# Side-chain substitutions in a minibinder modeled against CbiX

The starting design is a 94-residue minibinder directed at the cobalamin biosynthesis protein CbiX from Rhodobacterales.

Target sequence: MSGTKSPSPKAPATDEDQAPIEALIVSHGQPSDPEPAEQALAEYAAVIQAALPDHVIRSATLAAPGKLEAQLAQMEDGGVIYPLFMADGWFVRTALIKRISEAALGIVVSIMPPYGLASSLPKVAAENVRKELAATGSDKLLVVAHGSAFGDAPAASARLFTDRLQAELPDLTIELGFLEQEPSIGDKAKALGPGAICLPFFAMKGDHVRLDVPAALKMGGFEGTIMPSISHIEGAEQIAIDALSLALSKRRRG

Starting design: MIRIVITFPEDDGTITVLIIFRIPDDDDLDEDDLKRLVEDAGGIGLAFLEKKGVTDVRASLEPSDDGDVVLSLKIFRDEDDKVLVEVRIFRDDD

The predicted pose of the binder on its target:
């Protein structure tokens, strides 16, 4: 016979001044200095929020202590998490799930496919590349990516994107170079010559994009234009808006 | 703290995180206890698959080489070995 125990905690009162988070945009962030990356991601999320005004969209990086957990605690049951990541690797499959397990008790959440795997991304990138080629007169493109010493998922993602981009731009010479593995950015820049343009296959404008990529390009004799990173080219926010709009509409049908 | 997480990878690449159990690590839990826990959670995952009419599956219990994941169980679709359910046990470090 069940006796009276202490009452279960009441469900948190939902009031009209505080709406649960329906979508949370997550990026890696910068552990050594988290606040600028948090602000940059929040500005990115604000663009998306403005395009989807009927939904509550917020952001957090993995790096700022307690920020992700606080946002997860505010999530609506059935809410979605959008990884602003370039690959479906360890961060998405393990680290993010571990962080969710620490914070998101008693609800169901769905982790969307990461930004870098969006099927529309190669076409959007190709339009941006065409504009840059027309503006500069270049006929060569170097895609640059981080790579990894610890598994093939990041390189595989970058190669898939590059192959799909090549299909959109069949007459263009396109090469792919990495920061953390062979073939290196420097070697590929040297092979292409100084007039190539560069497309950074990175989710955010962290220290790699600001410092390491330009340094590696310079070592290879690169003198061309470095385009905005793939998450910030023209049309990039619309990819995220479309992905989130679709994901949010699916959880409401039923 | 021991956390047991049941996830459902979807065909479109979405990962649904359905069930999270938290168990104090101050019990004398041994490997057989953890195996029982992960198998019980696998049964929950299997029940969800059966409710959707998915029946031709197999399960595999695997130790993890990720330092934070102590034990893993996967339920595969027989036809193509696609992972339909993954159960993981996380054990907090000090």
């Amino acid at each position: 016979m069940s006796g009276t125990k202490s009452p279960s905690p009441k469900a948190p009162a939902t009031d009209e001044d505080q709406a649960p988070i329906e979508a949370l945009i997550v990026s890696h962030g910068q552990p050594s200095d988290p606040e600028p990356a948090e602000q940059a991601l929040a500005e990115y999320a604000a663009v998306i929020q403005a395009a989807l005004p009927d939904h509550v969209i917020r952001s957090a990086t993995l790096a700022a202590p307690g920020k992700l957990e606080a946002q997860l605690a505010q999530m609506e049951d059935g809410g979605v998490i959008y990884p602003l990541f370039m690959a479906d690797g360890w961060f998405v499959r393990t680290a993010l799930i571990k962080r969710i397990s620490e914070a998101a008790l008693g609800i169901v959440v769905s982790i969307m496919p990461p930004y870098g795997l969006a099927s529309s991304l190669p076409k959007v990138a190709a339009e941006n590349v065409r504009k840059e080629l027309a503006a500069t007169g270049s006929d060569k493109l170097l895609v640059v990516a981080h790579g990894s010493a610890f598994g093939d998922a990041p390189a595989a993602s970058a190669r898939l994107f590059t192959d799909r981009l090549q299909a959109e731009l069949p007459d263009l010479t396109i090469e792919l170079g990495f920061l953390e593995q062979e073939p290196s950015i420097g070697d590929k820049a040297k092979a292409l010559g100084p007039g190539a343009i560069c497309l950074p296959f990175f989710a955010m404008k962290g220290d790699h994009v600001r410092l390491d990529v330009p340094a590696a390009l310079k070592m290879g004799g690169f003198e061309g234009t470095i385009m905005p990173s793939i998450s910030h080219i023209e049309g990039a926010e619309q990819i995220a808006i479309d992905a989130l709009s679709l994901a949010l509409s699916k959880r409401r049908r039923g | 703290m021991i956390r047991i997480v049941i996830t459902f990878p979807e065909d479109d690449g979405t990962i649904t995180v359905l069930i999270i159990f938290r168990i104090p690590d101050d019990d004398d839990l041994d490997e057989d206890d953890l195996k029982r826990l992960v198998e019980d959670a696998g049964g929950i995952g299997l029940a969800f698959l059966e409710k959707k009419g998915v029946t031709d599956v197999r399960a595999s219990l695997e130790p993890s080489d990720d330092g934070d994941v102590v034990l893993s169980l996967k339920i595969f679709r027989d036809e193509d070995d696609k992972v339909l359910v993954e159960v993981r046990i996380f054990r907090d470090d000090d």

All structures here are models, so every effect on binding is a prediction and not a measurement.

The binder's second strand pairs with a target strand, with backbone hydrogen bonds from binder I15 to target I111 and from binder V17 to target V109. The binder's sheet also rests against a target helix, where binder T7 meets I97, R3 meets S101 and E102, and F90 meets K98. Salt bridges link binder R3, D12, D68 and E86 to target E102, K250, K98 and R93, respectively. Substitutions below always refer to the binder.

## 1. Variant E86→R

E86→R underperforms the starting design in silico by a wide margin. The glutamate, on the fifth strand, forms a salt bridge with target R93, whereas the arginine variant has no reliable modeled placement. The charge reversal probably turns an attraction into a repulsion, and E86 is retained.

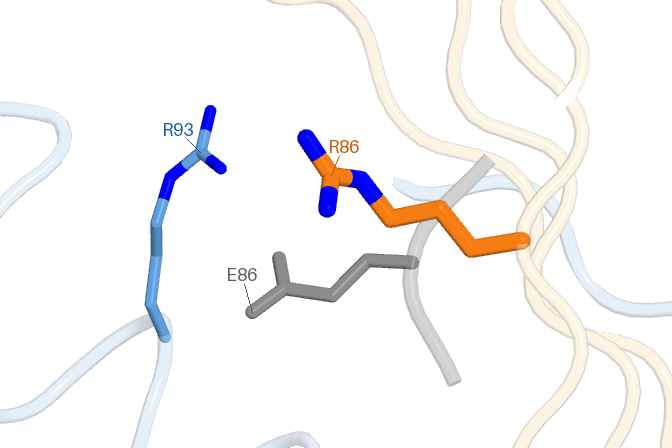
E86→R near target R93, with the old side chain in gray, the new one in orange and target residues in blue. Each close-up shows one of several predicted models, with close polar atoms joined by dashes; some don't hold up in repeat predictions, and the text doesn't count them.

## 2. Variant L18→R

L18→R greatly outperforms the starting design in silico and becomes the best design so far. The leucine, on the pairing strand, lies against target V108. Arginine only grazes I107 and V108, and binder V17 loses its packing with target V109. These contacts do not explain the gain, although a charged side chain may suit a partly exposed strand position better than a hydrophobic one.

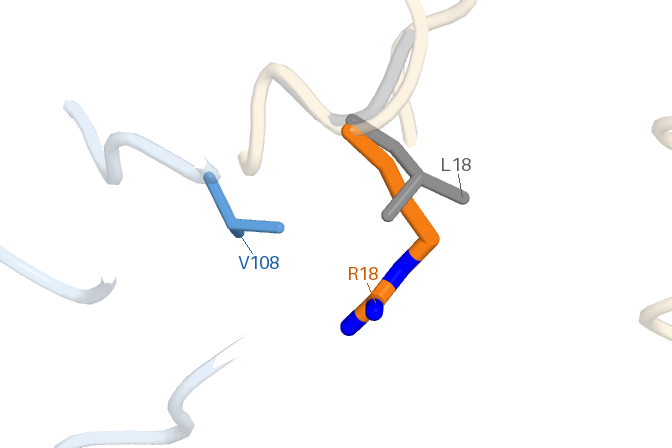
L18→R beside target V108.

## 3. Variant I19→P + F48→L + D68→V

In silico, I19→P + F48→L + D68→V outperforms the best design so far, and all three substitutions are carried forward. On the second strand, I19 has no persistent target contact, but proline rests on target S101 and L105. In a loop, valine keeps the aspartate's packing on target K98 and adds T94. Helix position 48 stays out of the interface with either residue.

Binder V17 also gains packing on target I97, V109 and I111. Meanwhile, binder R3 loses a hydrogen bond to S101 and its salt bridge with E102, and binder V5 leaves I97. Broader nonpolar contact may outweigh these losses, but no single substitution can be credited.

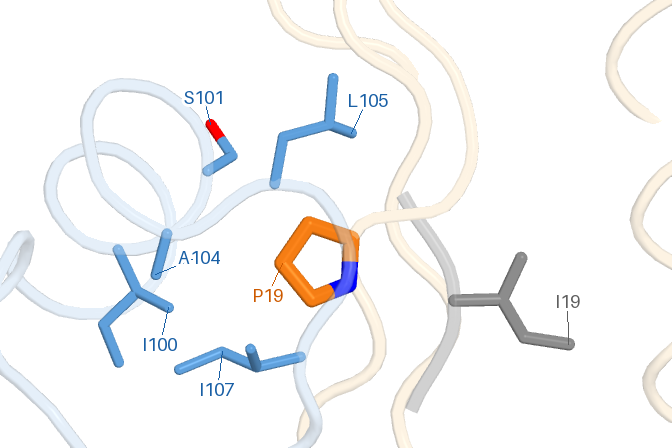
I19→P among target I100, S101, A104, L105 and I107.

## 4. Variant R22→H

R22→H performs on a par with the best design so far in silico and is not adopted. Both second-strand side chains lie against target L105. Histidine adds a hydrogen bond to the backbone of target S101, and binder P19 reaches target A104, but these additions bring no clear predicted benefit.

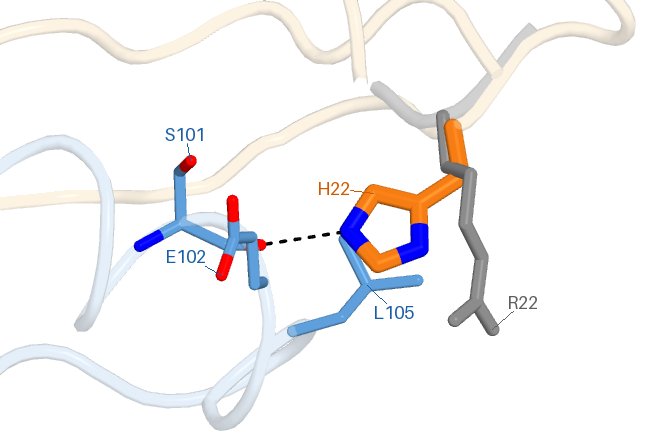
R22→H with target S101, E102 and L105.

## 5. Variant G13→E

With G13→E, the binder underperforms the best design so far in silico, so glycine stays. Either residue at this second-strand position only brushes target I111 and P113, leaving the loss unexplained by contacts. Glycine may permit a backbone conformation, just after the acidic loop, that glutamate adopts less readily.

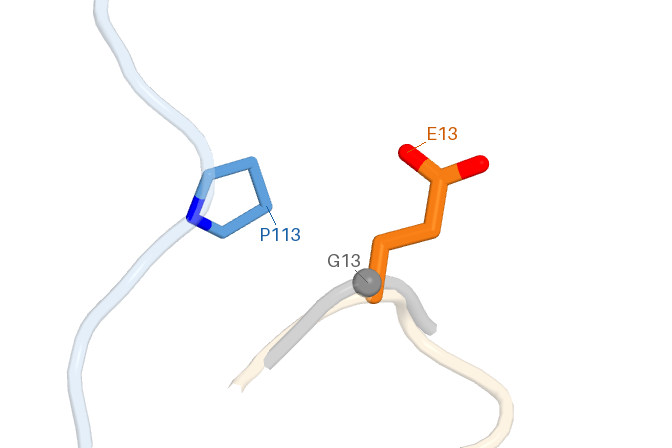
G13→E near target P113.

## 6. Variant T14→D + R22→S + V69→I

T14→D + R22→S + V69→I strongly underperforms the best design so far in silico and is discarded. Beforehand, T14 and R22 on the second strand rest on target S110 and L105, respectively, while loop residue V69 skims T94. The variant has no dependable modeled pose. Aspartate's poor strand propensity and serine's short reach are possible causes, but the effects cannot be separated.

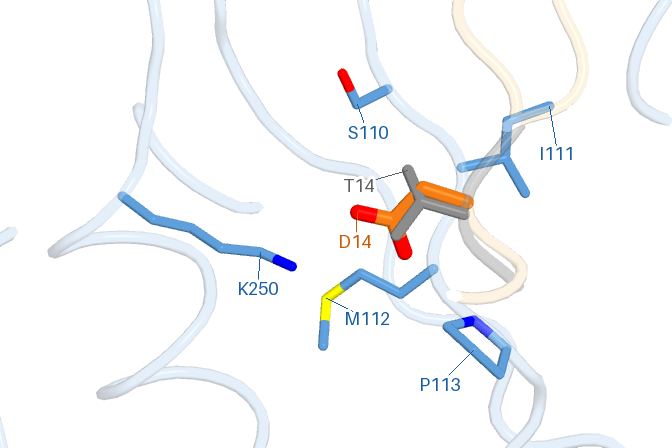
T14→D near target S110, I111, M112, P113 and K250.

## 7. Variant V83→L

V83→L leaves performance in silico essentially level with the best design so far. Neither residue at this loop position makes lasting contact with the target, which is consistent with a neutral exchange of aliphatic side chains. Valine is kept.

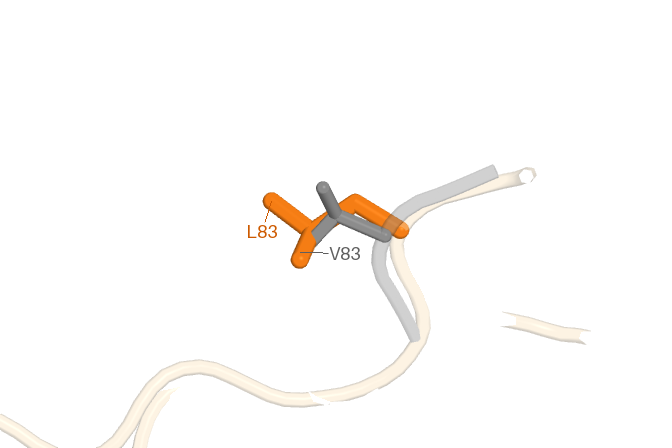
V83→L, with no target residue close enough to be drawn.

## 8. Variant T14→F

T14→F roughly matches the best design so far in silico and is not taken forward. Threonine sits against target S110, whereas the larger ring reaches M112, P113 and A247. Binder V17 loses its packing on target V109. There is room for an aromatic side chain here, but the new contacts may only compensate for those given up.

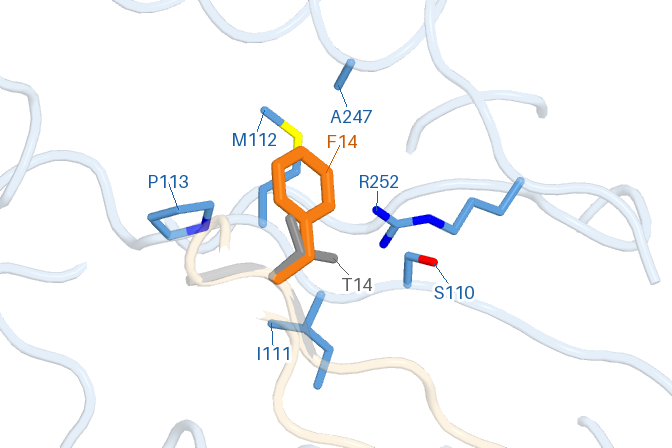
T14→F among target S110, M112, P113 and A247.

## 9. Variant F90→Y

F90→Y underperforms the best design so far in silico, and phenylalanine is retained. Both rings pack from the fifth strand onto target I97 and K98. With tyrosine, however, binder V17 loses packing on target V109, and binder R88 loses a hydrogen bond to target T94. The added hydroxyl may fit poorly against this largely nonpolar patch and shift the sheet.

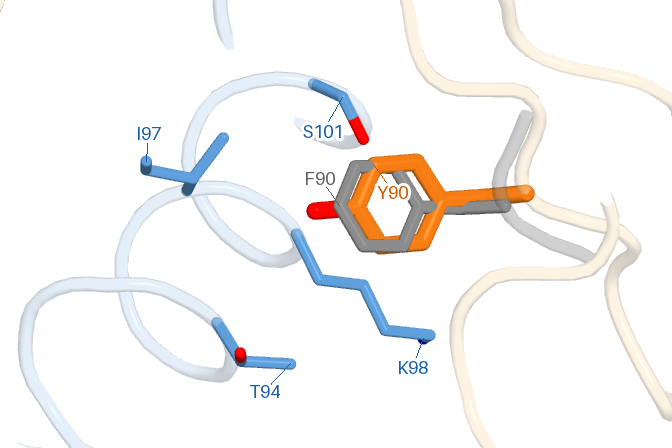
F90→Y facing target T94, I97, K98 and S101.

## 10. Variant D12→W

A large drop follows D12→W, which underperforms the best design so far in silico and is set aside. The loop aspartate forms a salt bridge with target K250, and with tryptophan the complex cannot be modeled with confidence. Loss of the charge pair is a plausible cause, as is the strain of fitting a bulky ring into the loop.

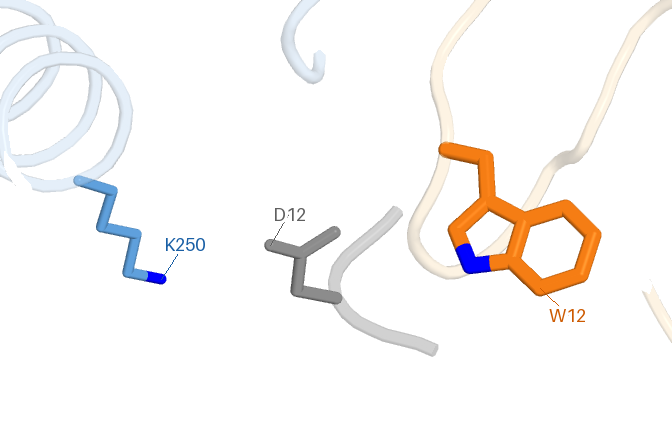
D12→W near target K250, with the variant superposed on the earlier design's pose.

## 11. Variant V5→Y + R22→I + F90→Q

V5→Y + R22→I + F90→Q is rejected, as it substantially underperforms the best design so far in silico. On the first strand, tyrosine extends valine's contact with target S101 to I97. Isoleucine preserves the contact of position 22 with target L105, while glutamine at 90 keeps K98 but loses I97.

Binder T16 gains a hydrogen bond to target S110, and binder D66 meets T94. However, binder V17 loses packing on V109 and I111, and binder P19 leaves S101. The pattern suggests a disturbed hydrophobic center. A polar group at 90 would fit the F90→Y result, but its role is not isolated here.

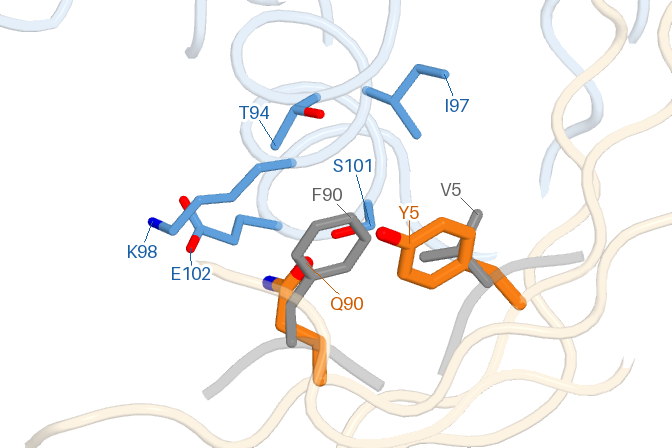
F90→Q and V5→Y against target T94, I97, K98, S101 and E102.

## 12. Variant T14→I + P19→V + I20→E

In silico, T14→I + P19→V + I20→E underperforms the best design so far by a large amount and is not kept. All three positions lie on the pairing strand, where T14 meets target S110, P19 meets S101 and L105, and I20 lightly touches L105. No trustworthy pose emerges for the variant. Removing proline's ring or placing a charge near a leucine could be responsible, and the change at 14 cannot be excluded.

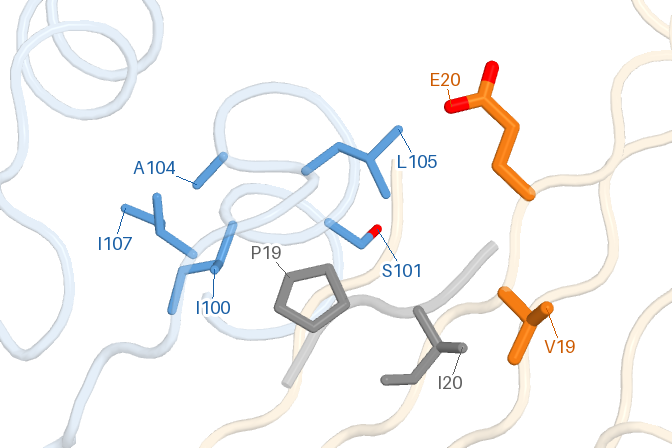
P19→V and I20→E near target I100, S101, A104, L105 and I107, with the variant superposed on the earlier design's pose.

## 13. Variant R3→A

R3→A outperforms the best design so far in silico and replaces it. The first-strand arginine packs on target S101 and E102 and hydrogen-bonds to the S101 backbone. Alanine keeps only the packing on S101, but binder V5 gains target I97, and binder P19 gains I100 and A104. Removing a long side chain that no longer forms a salt bridge may let the sheet settle closer to the helix.

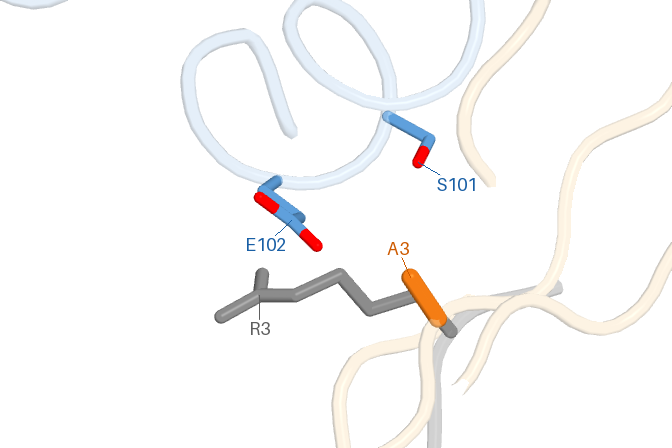
R3→A beside target S101 and E102.

## 14. Variant V69→I

V69→I neither outperforms nor underperforms the best design so far in silico, and valine stays. Isoleucine turns a glancing contact between the loop and target T94 into packing, and binder A3 reaches target E102. Binder V68 loses T94, however, so contact seems mainly to be redistributed. The result suggests that V69→I alone does not account for the drop in variant 6.

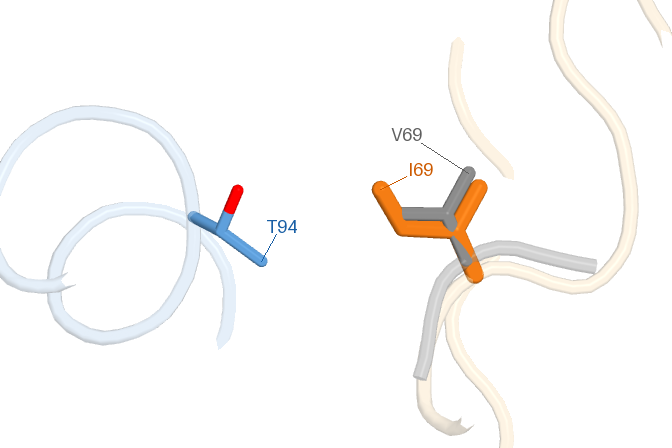
V69→I beside target T94.

## 15. Variant I20→V + G45→A + S72→V

The combination I20→V + G45→A + S72→V underperforms the best design so far in silico and is dropped. Position 20 remains in marginal contact with target L105. Position 45 in the binder's helix and position 72 on its fourth strand have no consistent target contact before or after. The interface offers no explanation, and an effect on the binder's own fold is possible.

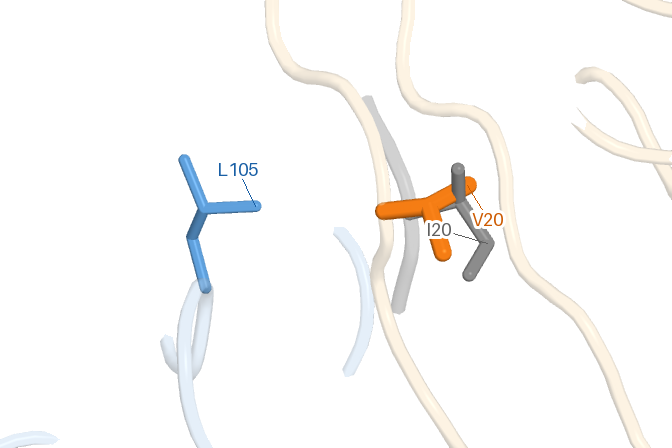
I20→V near target L105.

## 16. Variant V83→L

Tested in the design that now carries A3, V83→L is again indistinguishable in silico from the best design so far and is not adopted. The loop position stays clear of the target. Elsewhere, binder F90 gains packing on target S101 and binder V68 loses T94, with no evident net effect.

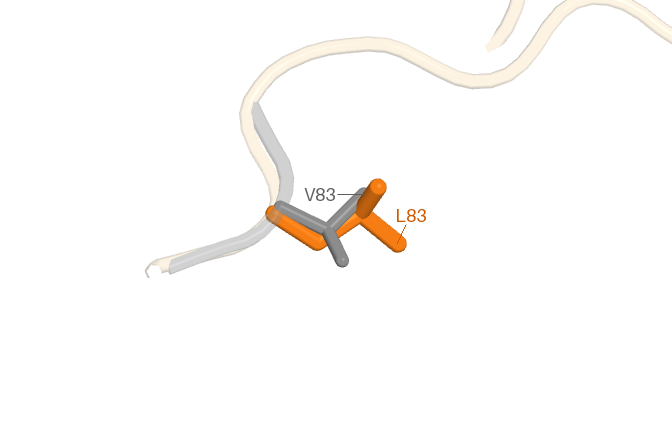
V83→L, with no target residue near enough to be shown.

## 17. Variant V68→F

V68→F performs comparably to the best design so far in silico, so valine remains. Valine lies on target T94 and K98, while phenylalanine keeps K98 and exchanges T94 for W90. This loop appears to accept either size of hydrophobic side chain, with no predicted advantage from contact between the aromatic rings.

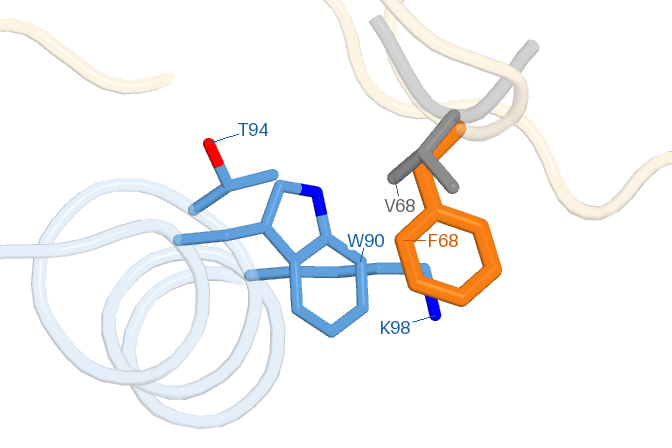
V68→F with target W90, T94 and K98.

## The final design and what the target favors

The best design overall is variant 13, which carries R3→A + L18→R + I19→P + F48→L + D68→V. It far outperforms the starting design in silico, and its interface is predicted with confidence.

Final design: MIAIVITFPEDDGTITVRPIFRIPDDDDLDEDDLKRLVEDAGGIGLALLEKKGVTDVRASLEPSDDGVVVLSLKIFRDEDDKVLVEVRIFRDDD

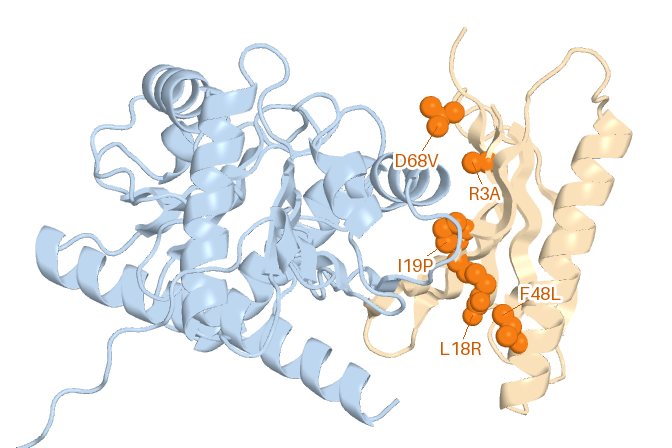
The whole final complex, with the target in pale blue, the binder in pale orange and side chains that differ from the start as orange spheres.

The predictions favor a binder that pairs with the target's strand while covering the adjacent helix. Binder I15 and V17 supply the backbone hydrogen bonds to target I111 and V109. Compact side chains at binder V5, T7, V17 and P19 cover the surface formed by target I97, I100, S101, A104 and L105. Binder position 3 does better with alanine than arginine, and position 90 does best with phenylalanine, of the residues tried, against target I97 and K98. Position 68 accepts valine or phenylalanine beside K98. P19 and V68 arrived together with L48, so their separate contributions remain uncertain.

Around this center, the models favor charged residues. Arginine at binder 18, beside target V108, gives the largest predicted gain, for reasons the contacts leave open. Binder D12 pairs with target K250, and binder D92 with target K98. Glutamate is preferred to arginine at binder 86, although its initial salt bridge with target R93 is not among the final contacts.

The predictions argue against a positive charge at binder 86, tryptophan in place of D12, glutamate in place of G13 and a polar group at 90. Extra bulk at 14, 68 or 69 changes the contacts without improving predicted binding.